Tuning a minibinder against a Siphonobacter alanine acetyltransferase

The target is an alanine acetyltransferase from an unclassified Siphonobacter, possibly a single domain of that protein. Its sequence is: MPYSFDPFPVLTTDRLVLRQLTPDDTEDMFSLRSNPELMKYIPRPLALSSNDALVLIEQMNQRTQEQKSIIWGISLRENPALLGFIGFVNLYPEHFRAEVGYMLHGNFHRKGIIREALNQVIRYGFETMHLHTIEAITDPENIASAAVLTQYGFQQEGHFRENRFFNGKFISQINWTLFRSAFLKTTNQE

The starting minibinder has 64 residues: MELLELMSKEYREKYKKFDEMEAAGDNSPERKKLFEELKKIVFKEGPEALDEHEEEIKKEKKRN

Predicted starting complex, target first:
């Protein structure tokens, strides 16, 4: 069952608007993707120019049109700035499964923004997209991300040692899973 | 309390003008400049405003 993301589903929280990425976001996206500290646990090349960031935004939107992913830009309510992004970086519709990912500007870390945005994205995935599971994949050394996932009730289901080669190094991955049934219990949706 | 009320007077005045320009369909260079000014202020003031907003929410929950 293919998902329909047209019109793009805007989500809101008390403080946030989760909305489609546009070319107006290029410079803020570049500052995220060119930052070595923010990219520390993401096995992808740093962006080298604003054009790299624009291409990435276009690719993210094309993948959403193709129903392969959906990425929301994170903004404060009543402000156009892109603070980060969050969404389902990979969709597996035949398996009612999706992989969640996110990134946030350092100035906005430890303010509960990712937690607030993640709650809405997970809710959308389980309630609107009818997912059975949501996954996350993290570097074992990414303790901050592990803490966020654990707080939401994600369970570690795998630790895959050195299963990826990147930048001359073998890196490991931890796989996390959140079930719809566990989400419903914590939200009293049953 | 809205997050906007925790931002500076400068931010609130600029945002009001920007919002009016958006509603009017104004695509002028002045709108674009204002857009960039708002972004810079958010990165300057936003983190503290978010902390203040969280504390007010905690106080409201405790009173209920």
């Amino acid at each position: 069952m293919p998902y329909s993301f047209d019109p793009f589903p805007v989500l809101t929280t008390d403080r946030l608007v989760l909305r489609q990425l546009t070319p107006d976001d290029t410079e803020d996206m570049f500052s995220l993707r060119s930052n070595p500290e923010l990219m520390k646990y993401i096995p992808r090349p740093l962006a080298l120019s604003s054009n790299d960031a624009l291409v990435l935004i276009e690719q993210m939107n094309q993948r959403t049109q193709e129903q392969k992913s959906i990425i929301w830009g994170i903004s404060l309510r009543e402000n156009p700035a892109l603070l980060g992004f969050i969404g389902f970086v990979n969709l597996y519709p035949e398996h009612f499964r999706a992989e969640v990912g996110y990134m946030l500007h350092g100035n906005f870390h430890r303010k509960g923004i990712i937690r607030e945005a993640l709650n809405q994205v997970i809710r959308y995935g389980f309630e609107t997209m009818h997912l059975h599971t949501i996954e996350a994949i993290t570097d074992p050394e990414n303790i901050a991300s592990a803490a966020v996932l654990t707080q939401y009730g994600f369970q570690q289901e795998g630790h895959f040692r050195e299963n990826r080669f990147f930048n001359g190094k073998f890196i490991s991955q931890i796989n996390w899973t959140l079930f719809r049934s566990a989400f419903l219990k914590t939200t009293n949706q049953e | 309390m809205e997050l906007l009320e925790l931002m500076s007077k400068e931010y609130r005045e600029k945002y009001k003008k920007f919002d009016e320009m958006e509603a009017a369909g104004d695509n002028s260079p002045e709108r674009k400049k204002l857009f960039e000014e708002l972004k810079k202020i958010v990165f300057k003031e936003g983190p503290e405003a978010l902390d203040e907003h969280e504390e007010e929410i905690k106080k409201e929950k405790k009173r209920n």

The site on the target includes a loop from Glu78 to Leu82, flanked by the strand residues Leu76 and Leu83. Around it lie an acidic helix bearing Asp24, Glu27 and Asp28, a stretch from His105 to Ile113, and Arg15 in another loop.

Every structure and binding effect described here is computed, and none is measured. Each design applies one or more swaps to the template, meaning the best binder so far. The first template is the starting sequence, which has no reliable predicted position on the target.

Design 1 puts lysine in place of Glu36 and alanine in place of Val42, and I read the prediction as a gain for binding. The binder now settles into a defined pose, although both new residues, on its second helix, only graze the target: Lys36 at Glu27, and Ala42 at Asn79, Ala81 and Phe108. Removing a negative charge near the acidic helix may help, as may a smaller side chain that allows a closer approach, but the effects cannot be separated. This design becomes the template.

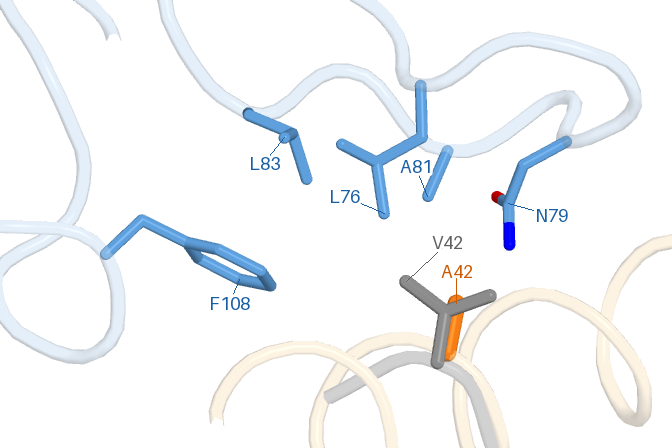
Alanine (orange) in place of Val42 (gray), with target Leu76, Asn79, Ala81, Leu83 and Phe108 in blue. Here and below, any dashes link polar atoms that lie close in one sampled model; the text counts only contacts that most of the models share.

When design 2 introduces histidine in place of Lys39 and aspartate in place of Pro47, predicted binding is greatly weakened. In the template's second helix, Lys39 forms salt bridges with target Glu27 and Asp28, while Pro47 rests against target Asn107 and Phe108. The variant has no dependable pose. Histidine is shorter than lysine and mostly uncharged, and aspartate is a poor partner for an aromatic face, so either could be responsible.

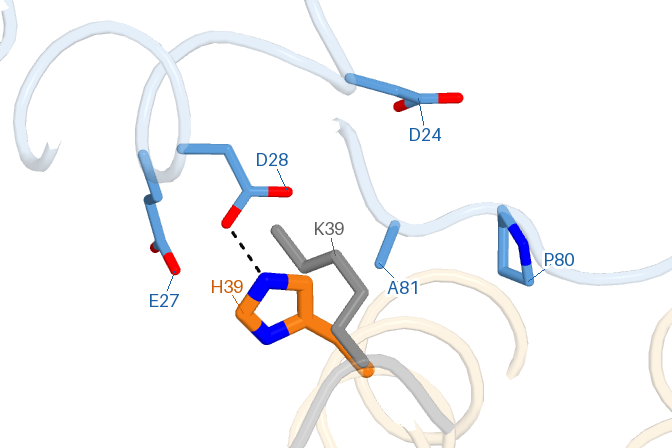
Histidine in place of Lys39, near target Asp24, Glu27 and Asp28.

Design 3 has phenylalanine in place of Tyr11 and glycine in place of Phe35, and the computed verdict is a badly impaired binder. Tyr11, on the first helix, hydrogen bonds to target Asn79 and the backbone of Glu78, while Phe35, on the second, lies against target Asp24 and Pro80. The swaps remove a hydroxyl and an entire side chain, and glycine also tends to loosen helices. Any of these might explain why the pose becomes uncertain.

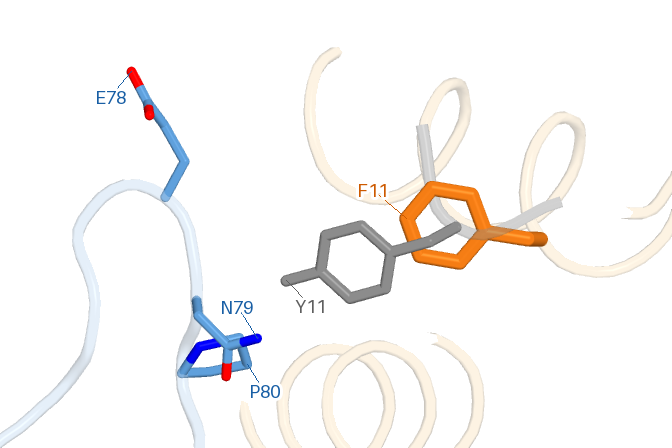
Phenylalanine in place of Tyr11, overlaid on the template's pose beside target Glu78, Asn79 and Pro80.

Design 4, with only lysine in place of Arg31, falls below the template in predicted binding. Arg31 reaches from the second helix to form a salt bridge with target Asp24, and with lysine there the binder cannot be placed reliably. Since the charge is unchanged, arginine's longer reach or its broad hydrogen-bonding head probably matters.

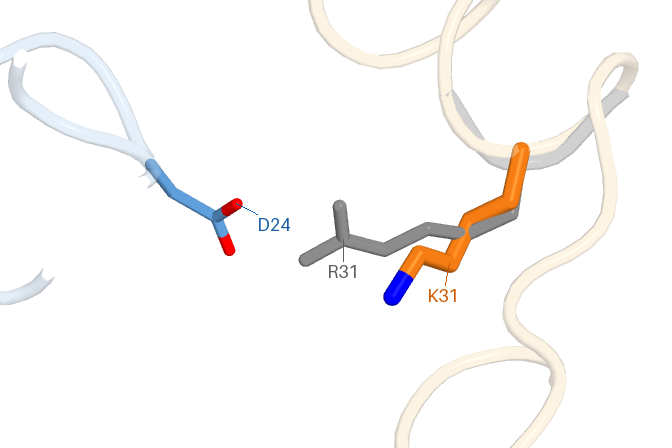
Lysine in place of Arg31, with target Asp24.

Design 5 combines threonine in place of Phe18, phenylalanine in place of Leu38 and glutamine in place of Lys39, and is predicted to be strongly detrimental. The template's Phe18 and Leu38, one from each helix, both press against target Pro80. Shrinking one and enlarging the other may spoil that fit, while neutral glutamine cannot replace the salt bridges of Lys39. No clear pose emerges to show which matters most.

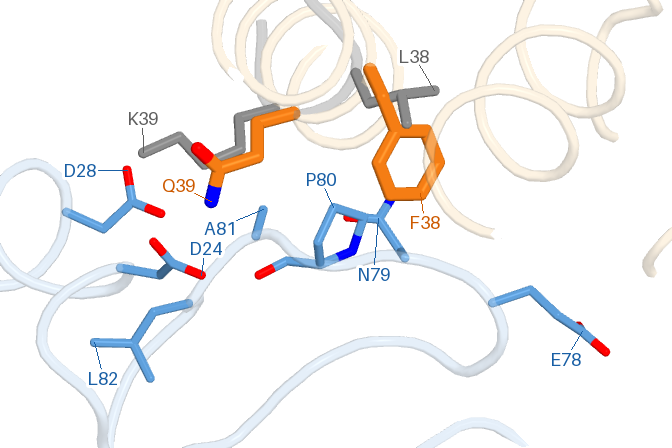
Glutamine in place of Lys39 and phenylalanine in place of Leu38, overlaid on the template's pose near target Asp28, Asn79 and Pro80.

With tyrosine in place of both Leu3 and Leu50, design 6 is expected to bind far less tightly than the template. Leu3, in the binder's opening loop, touches target Leu76. Leu50, on the second helix, nestles among target Arg15, Leu76, Phe108 and Lys111. The variant finds no convincing position, perhaps because rigid rings with polar tips fit poorly where the leucines sit.

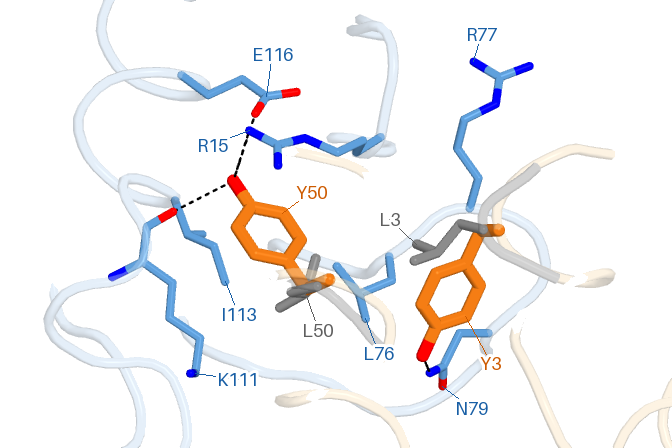
Tyrosine in place of Leu50 and Leu3, with target Arg15, Leu76, Lys111 and Ile113.

Design 7 pairs lysine in place of Arg31 with alanine in place of Pro47, which I read as a predicted loss for binding. The swaps alter the partners of target Asp24 and of target Asn107 and Phe108, and the pose is again unresolved. Because the lysine swap is unfavorable by itself, this says little about the alanine.

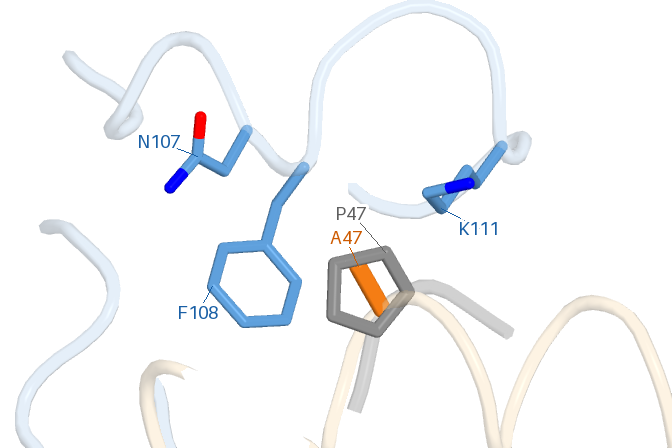
Alanine in place of Pro47, with target Asn107, Phe108 and Lys111.

When design 8 brings in arginine in place of Lys39, tyrosine in place of Phe43 and arginine in place of Leu50, modelled binding drops sharply. The template's Phe43, on the second helix, lies against target Ala81, Leu83, His105 and Phe108, a largely nonpolar patch that may not welcome a hydroxyl. Arginine at binder position 50 would also bring positive charge toward target Arg15 and Lys111. Without a trustworthy pose, both explanations remain inferences.

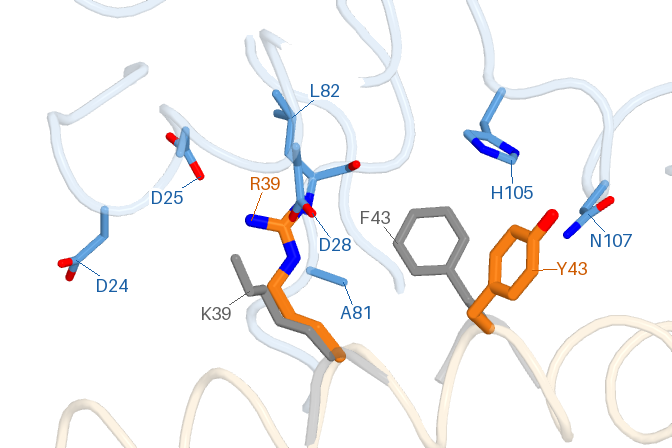
Tyrosine in place of Phe43 and arginine in place of Lys39, overlaid on the template's pose near target Asp28, Ala81 and His105.

Design 9 carries just lysine in place of Leu4, and the computed verdict is a much improved binder. Leucine in this loop position merely leans on target Glu78, whereas lysine keeps that contact and adds a salt bridge, the likely source of the gain. Other contacts shift too. Binder Tyr11 trades its hydrogen bond with target Asn79 for one to the backbone of Arg77, and both Tyr11 and Tyr15 settle against Asn79, while binder Lys39 and Phe43 lose a little packing. This is the new template.

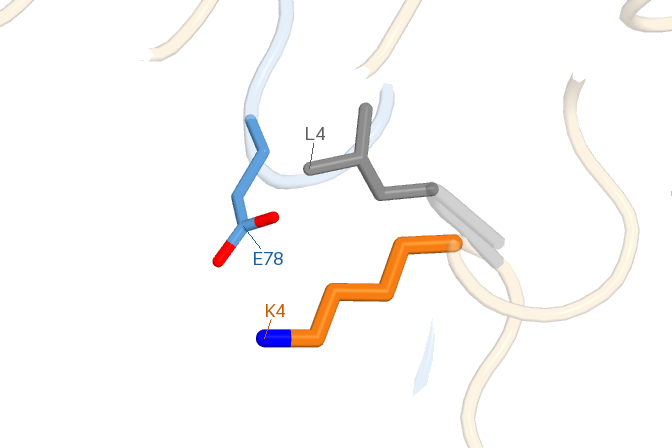
Lysine in place of Leu4, with target Glu78.

Design 10 uses serine in place of Tyr11, asparagine in place of Phe35 and arginine in place of Leu50, a set predicted to be highly detrimental. No reliable pose remains. Serine may be too short to reach the target backbone at Arg77 and Glu78, and asparagine offers target Pro80 little nonpolar surface. Arginine replaces a leucine whose contacts in this template extend to target Ile113.

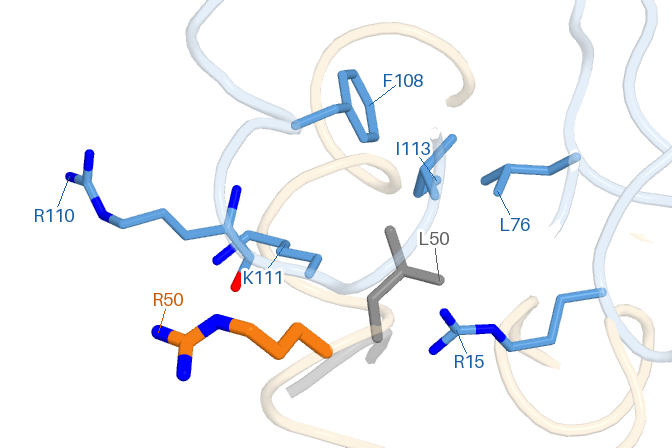
Arginine in place of Leu50, overlaid on the template's pose among target Arg15, Leu76, Phe108, Lys111 and Ile113.

Design 11, with histidine in place of both Tyr15 and Arg31 and isoleucine in place of Phe35, ranks below the template in predicted binding. On the first helix, His15 gains a hydrogen bond to the backbone of target Glu78 but gives up contact with Asn79. Binder Tyr11 loses its bonds to the target backbone and bonds to Asn79 instead. Ile35 still meets target Pro80, but neither it nor His31 holds target Asp24. A new bond from binder Lys39 to the backbone of Asp24 apparently fails to compensate.

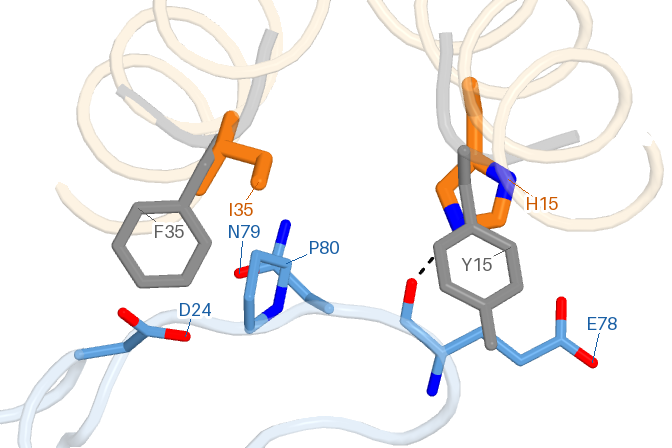
Histidine in place of Tyr15 and isoleucine in place of Phe35, with target Asp24, Glu78, Asn79 and Pro80.

With phenylalanine in place of Tyr11, leucine in place of Phe18 and phenylalanine in place of Gly46, design 12 is expected to bind much less tightly. Its placement is uncertain. Binder position 11 loses its hydrogen-bonding group, and position 18 loses the ring that meets target Pro80. Gly46, on the second helix, only brushes target Leu76 and Phe108, but light contact does not guarantee room for a large ring.

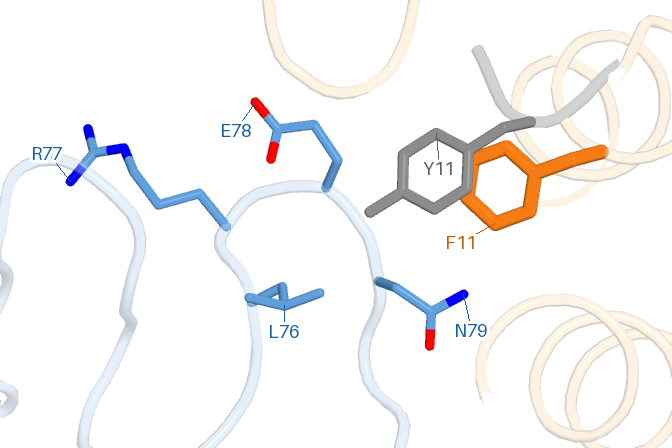
Phenylalanine in place of Tyr11, with target Leu76, Arg77, Glu78 and Asn79.

Design 13 puts glutamine in place of Tyr11, alanine in place of Asp19 and aspartate in place of Glu54, and I read the prediction as a large gain. Gln11 gives up the bond to target Arg77 but hydrogen bonds to both Asn79 and the backbone of Glu78. Asp54, on the second helix, keeps the salt bridge to target Arg15 with a shorter side chain, and binder Lys39 regains its packing against target Asp28. Position 19, on the first helix, makes no lasting contact before or after. These modest changes do not fully explain the gain, and no swap can take sole credit. All three enter the template.

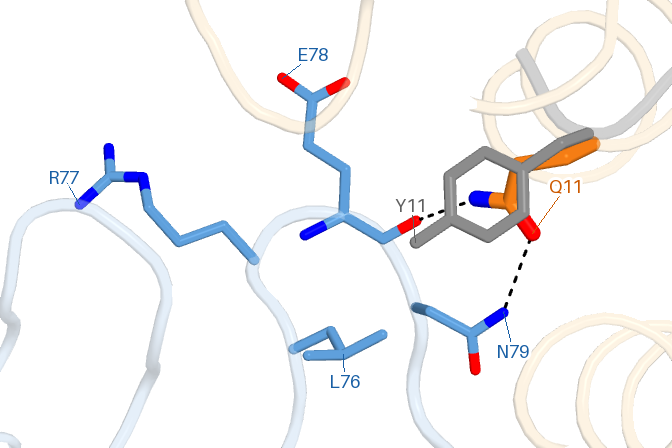
Glutamine in place of Tyr11, with target Leu76, Arg77, Glu78 and Asn79.

When design 14 introduces valine in place of Leu3, predicted binding is weakened. The shorter side chain leaves target Leu76 and only skims Asp14 and Arg77. Binder Leu6 moves against target Arg15 and Leu76, but binder Lys4 loses its salt bridge to target Glu78, and binder Glu5 comes close to that same acid. Leucine seems to anchor the loop so that the favorable charge faces the target.

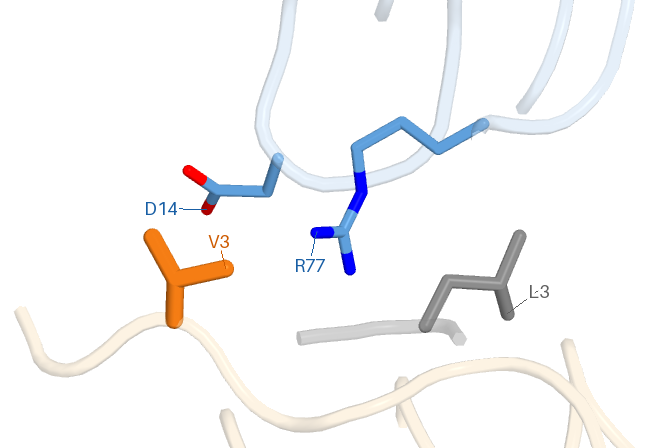
Valine in place of Leu3, with the template overlaid on the new pose near target Asp14 and Arg77.

Design 15 has glutamate in place of Tyr15, arginine in place of Lys39 and leucine in place of Phe43, and the computed verdict is a severely impaired binder. Arg39 keeps the salt bridges to target Glu27 and Asp28, so suspicion falls on the other swaps. Glu15 sets a negative charge beside target Glu78 and loses contact with Asn79. Leu43 still touches target His105 but no longer reaches Leu83, Asn107 or Phe108.

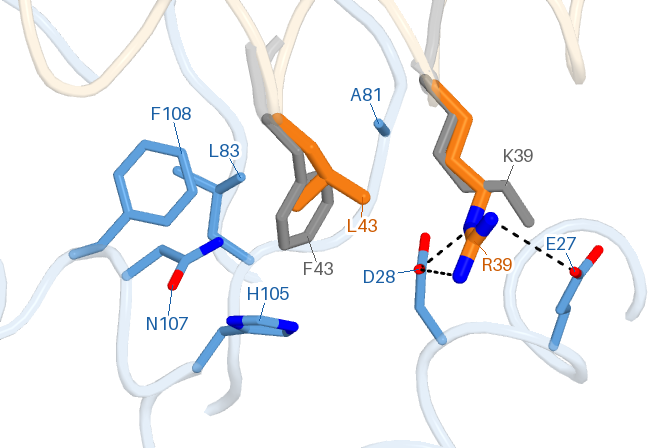
Arginine in place of Lys39 and leucine in place of Phe43, with target Glu27, Asp28, Leu83, His105 and Phe108.

Design 16 combines tryptophan in place of Tyr15 with tyrosine in place of Phe18, and is predicted to be very detrimental. The original rings fit against the target loop, Tyr15 at Glu78 and Asn79, and Phe18 at Pro80. Although both replacements are aromatic, the binder loses its defined pose, which suggests little tolerance for extra bulk or polarity at one or both positions.

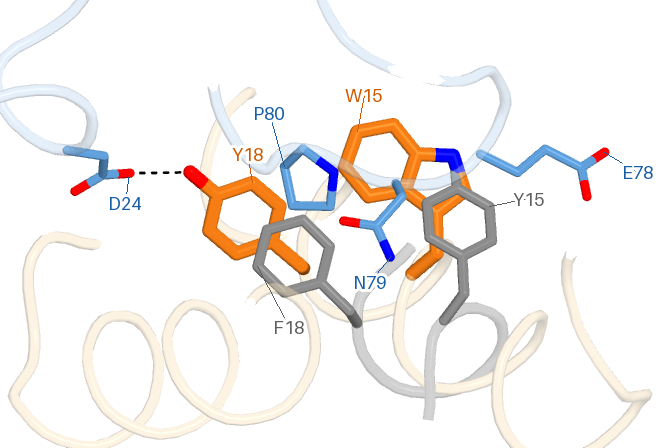
Tryptophan in place of Tyr15 and tyrosine in place of Phe18, with target Asp24, Glu78, Asn79 and Pro80.

The best binder overall is design 13, which carries Lys4, Gln11, Ala19, Lys36, Ala42 and Asp54. Its interface is modelled with confidence, and its predicted binding is far better than that of the start. Its sequence is: MELKELMSKEQREKYKKFAEMEAAGDNSPERKKLFKELKKIAFKEGPEALDEHDEEIKKEKKRN

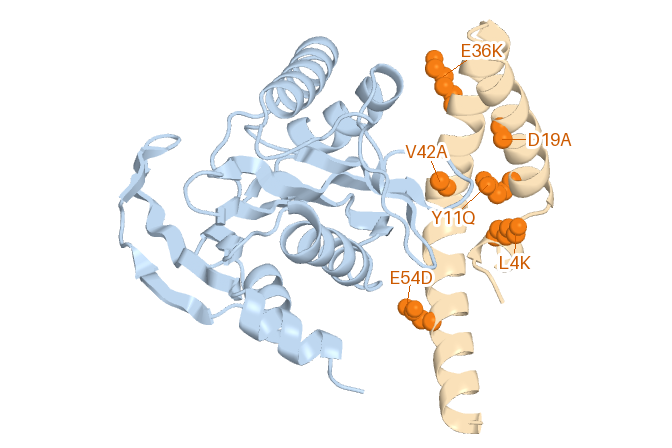
The final complex, with the target in pale blue, the binder in pale orange and side chains that differ from the start as orange spheres.

Along the target's central loop, the predictions favor a binder with lysine at position 4 to pair with Glu78, supported by leucine at position 3 against target Leu76. They favor a hydrogen-bonding side chain with enough reach at position 11, glutamine in the best design, and tyrosine at position 15. The binder's nonpolar Phe18, Phe35 and Leu38 gather around target Pro80.

On the binder's second helix, the predictions favor Arg31 and a positive charge at position 39 facing the target's acidic helix, with Asp51 and Asp54 meeting target Lys111 and Arg15, respectively. Between these charged regions, binder Phe43, Pro47 and Leu50 cover the surface around target Phe108, and positions 42 and 46 stay small.

The clearest things to avoid, each tested alone, are valine at binder position 3 and lysine at position 31. With less certainty, since those swaps come in groups, the predictions also disfavor placing like charges beside target Glu78 or Arg15, neutralizing binder Lys39, and making the binder's nonpolar contact residues smaller, bulkier or more polar.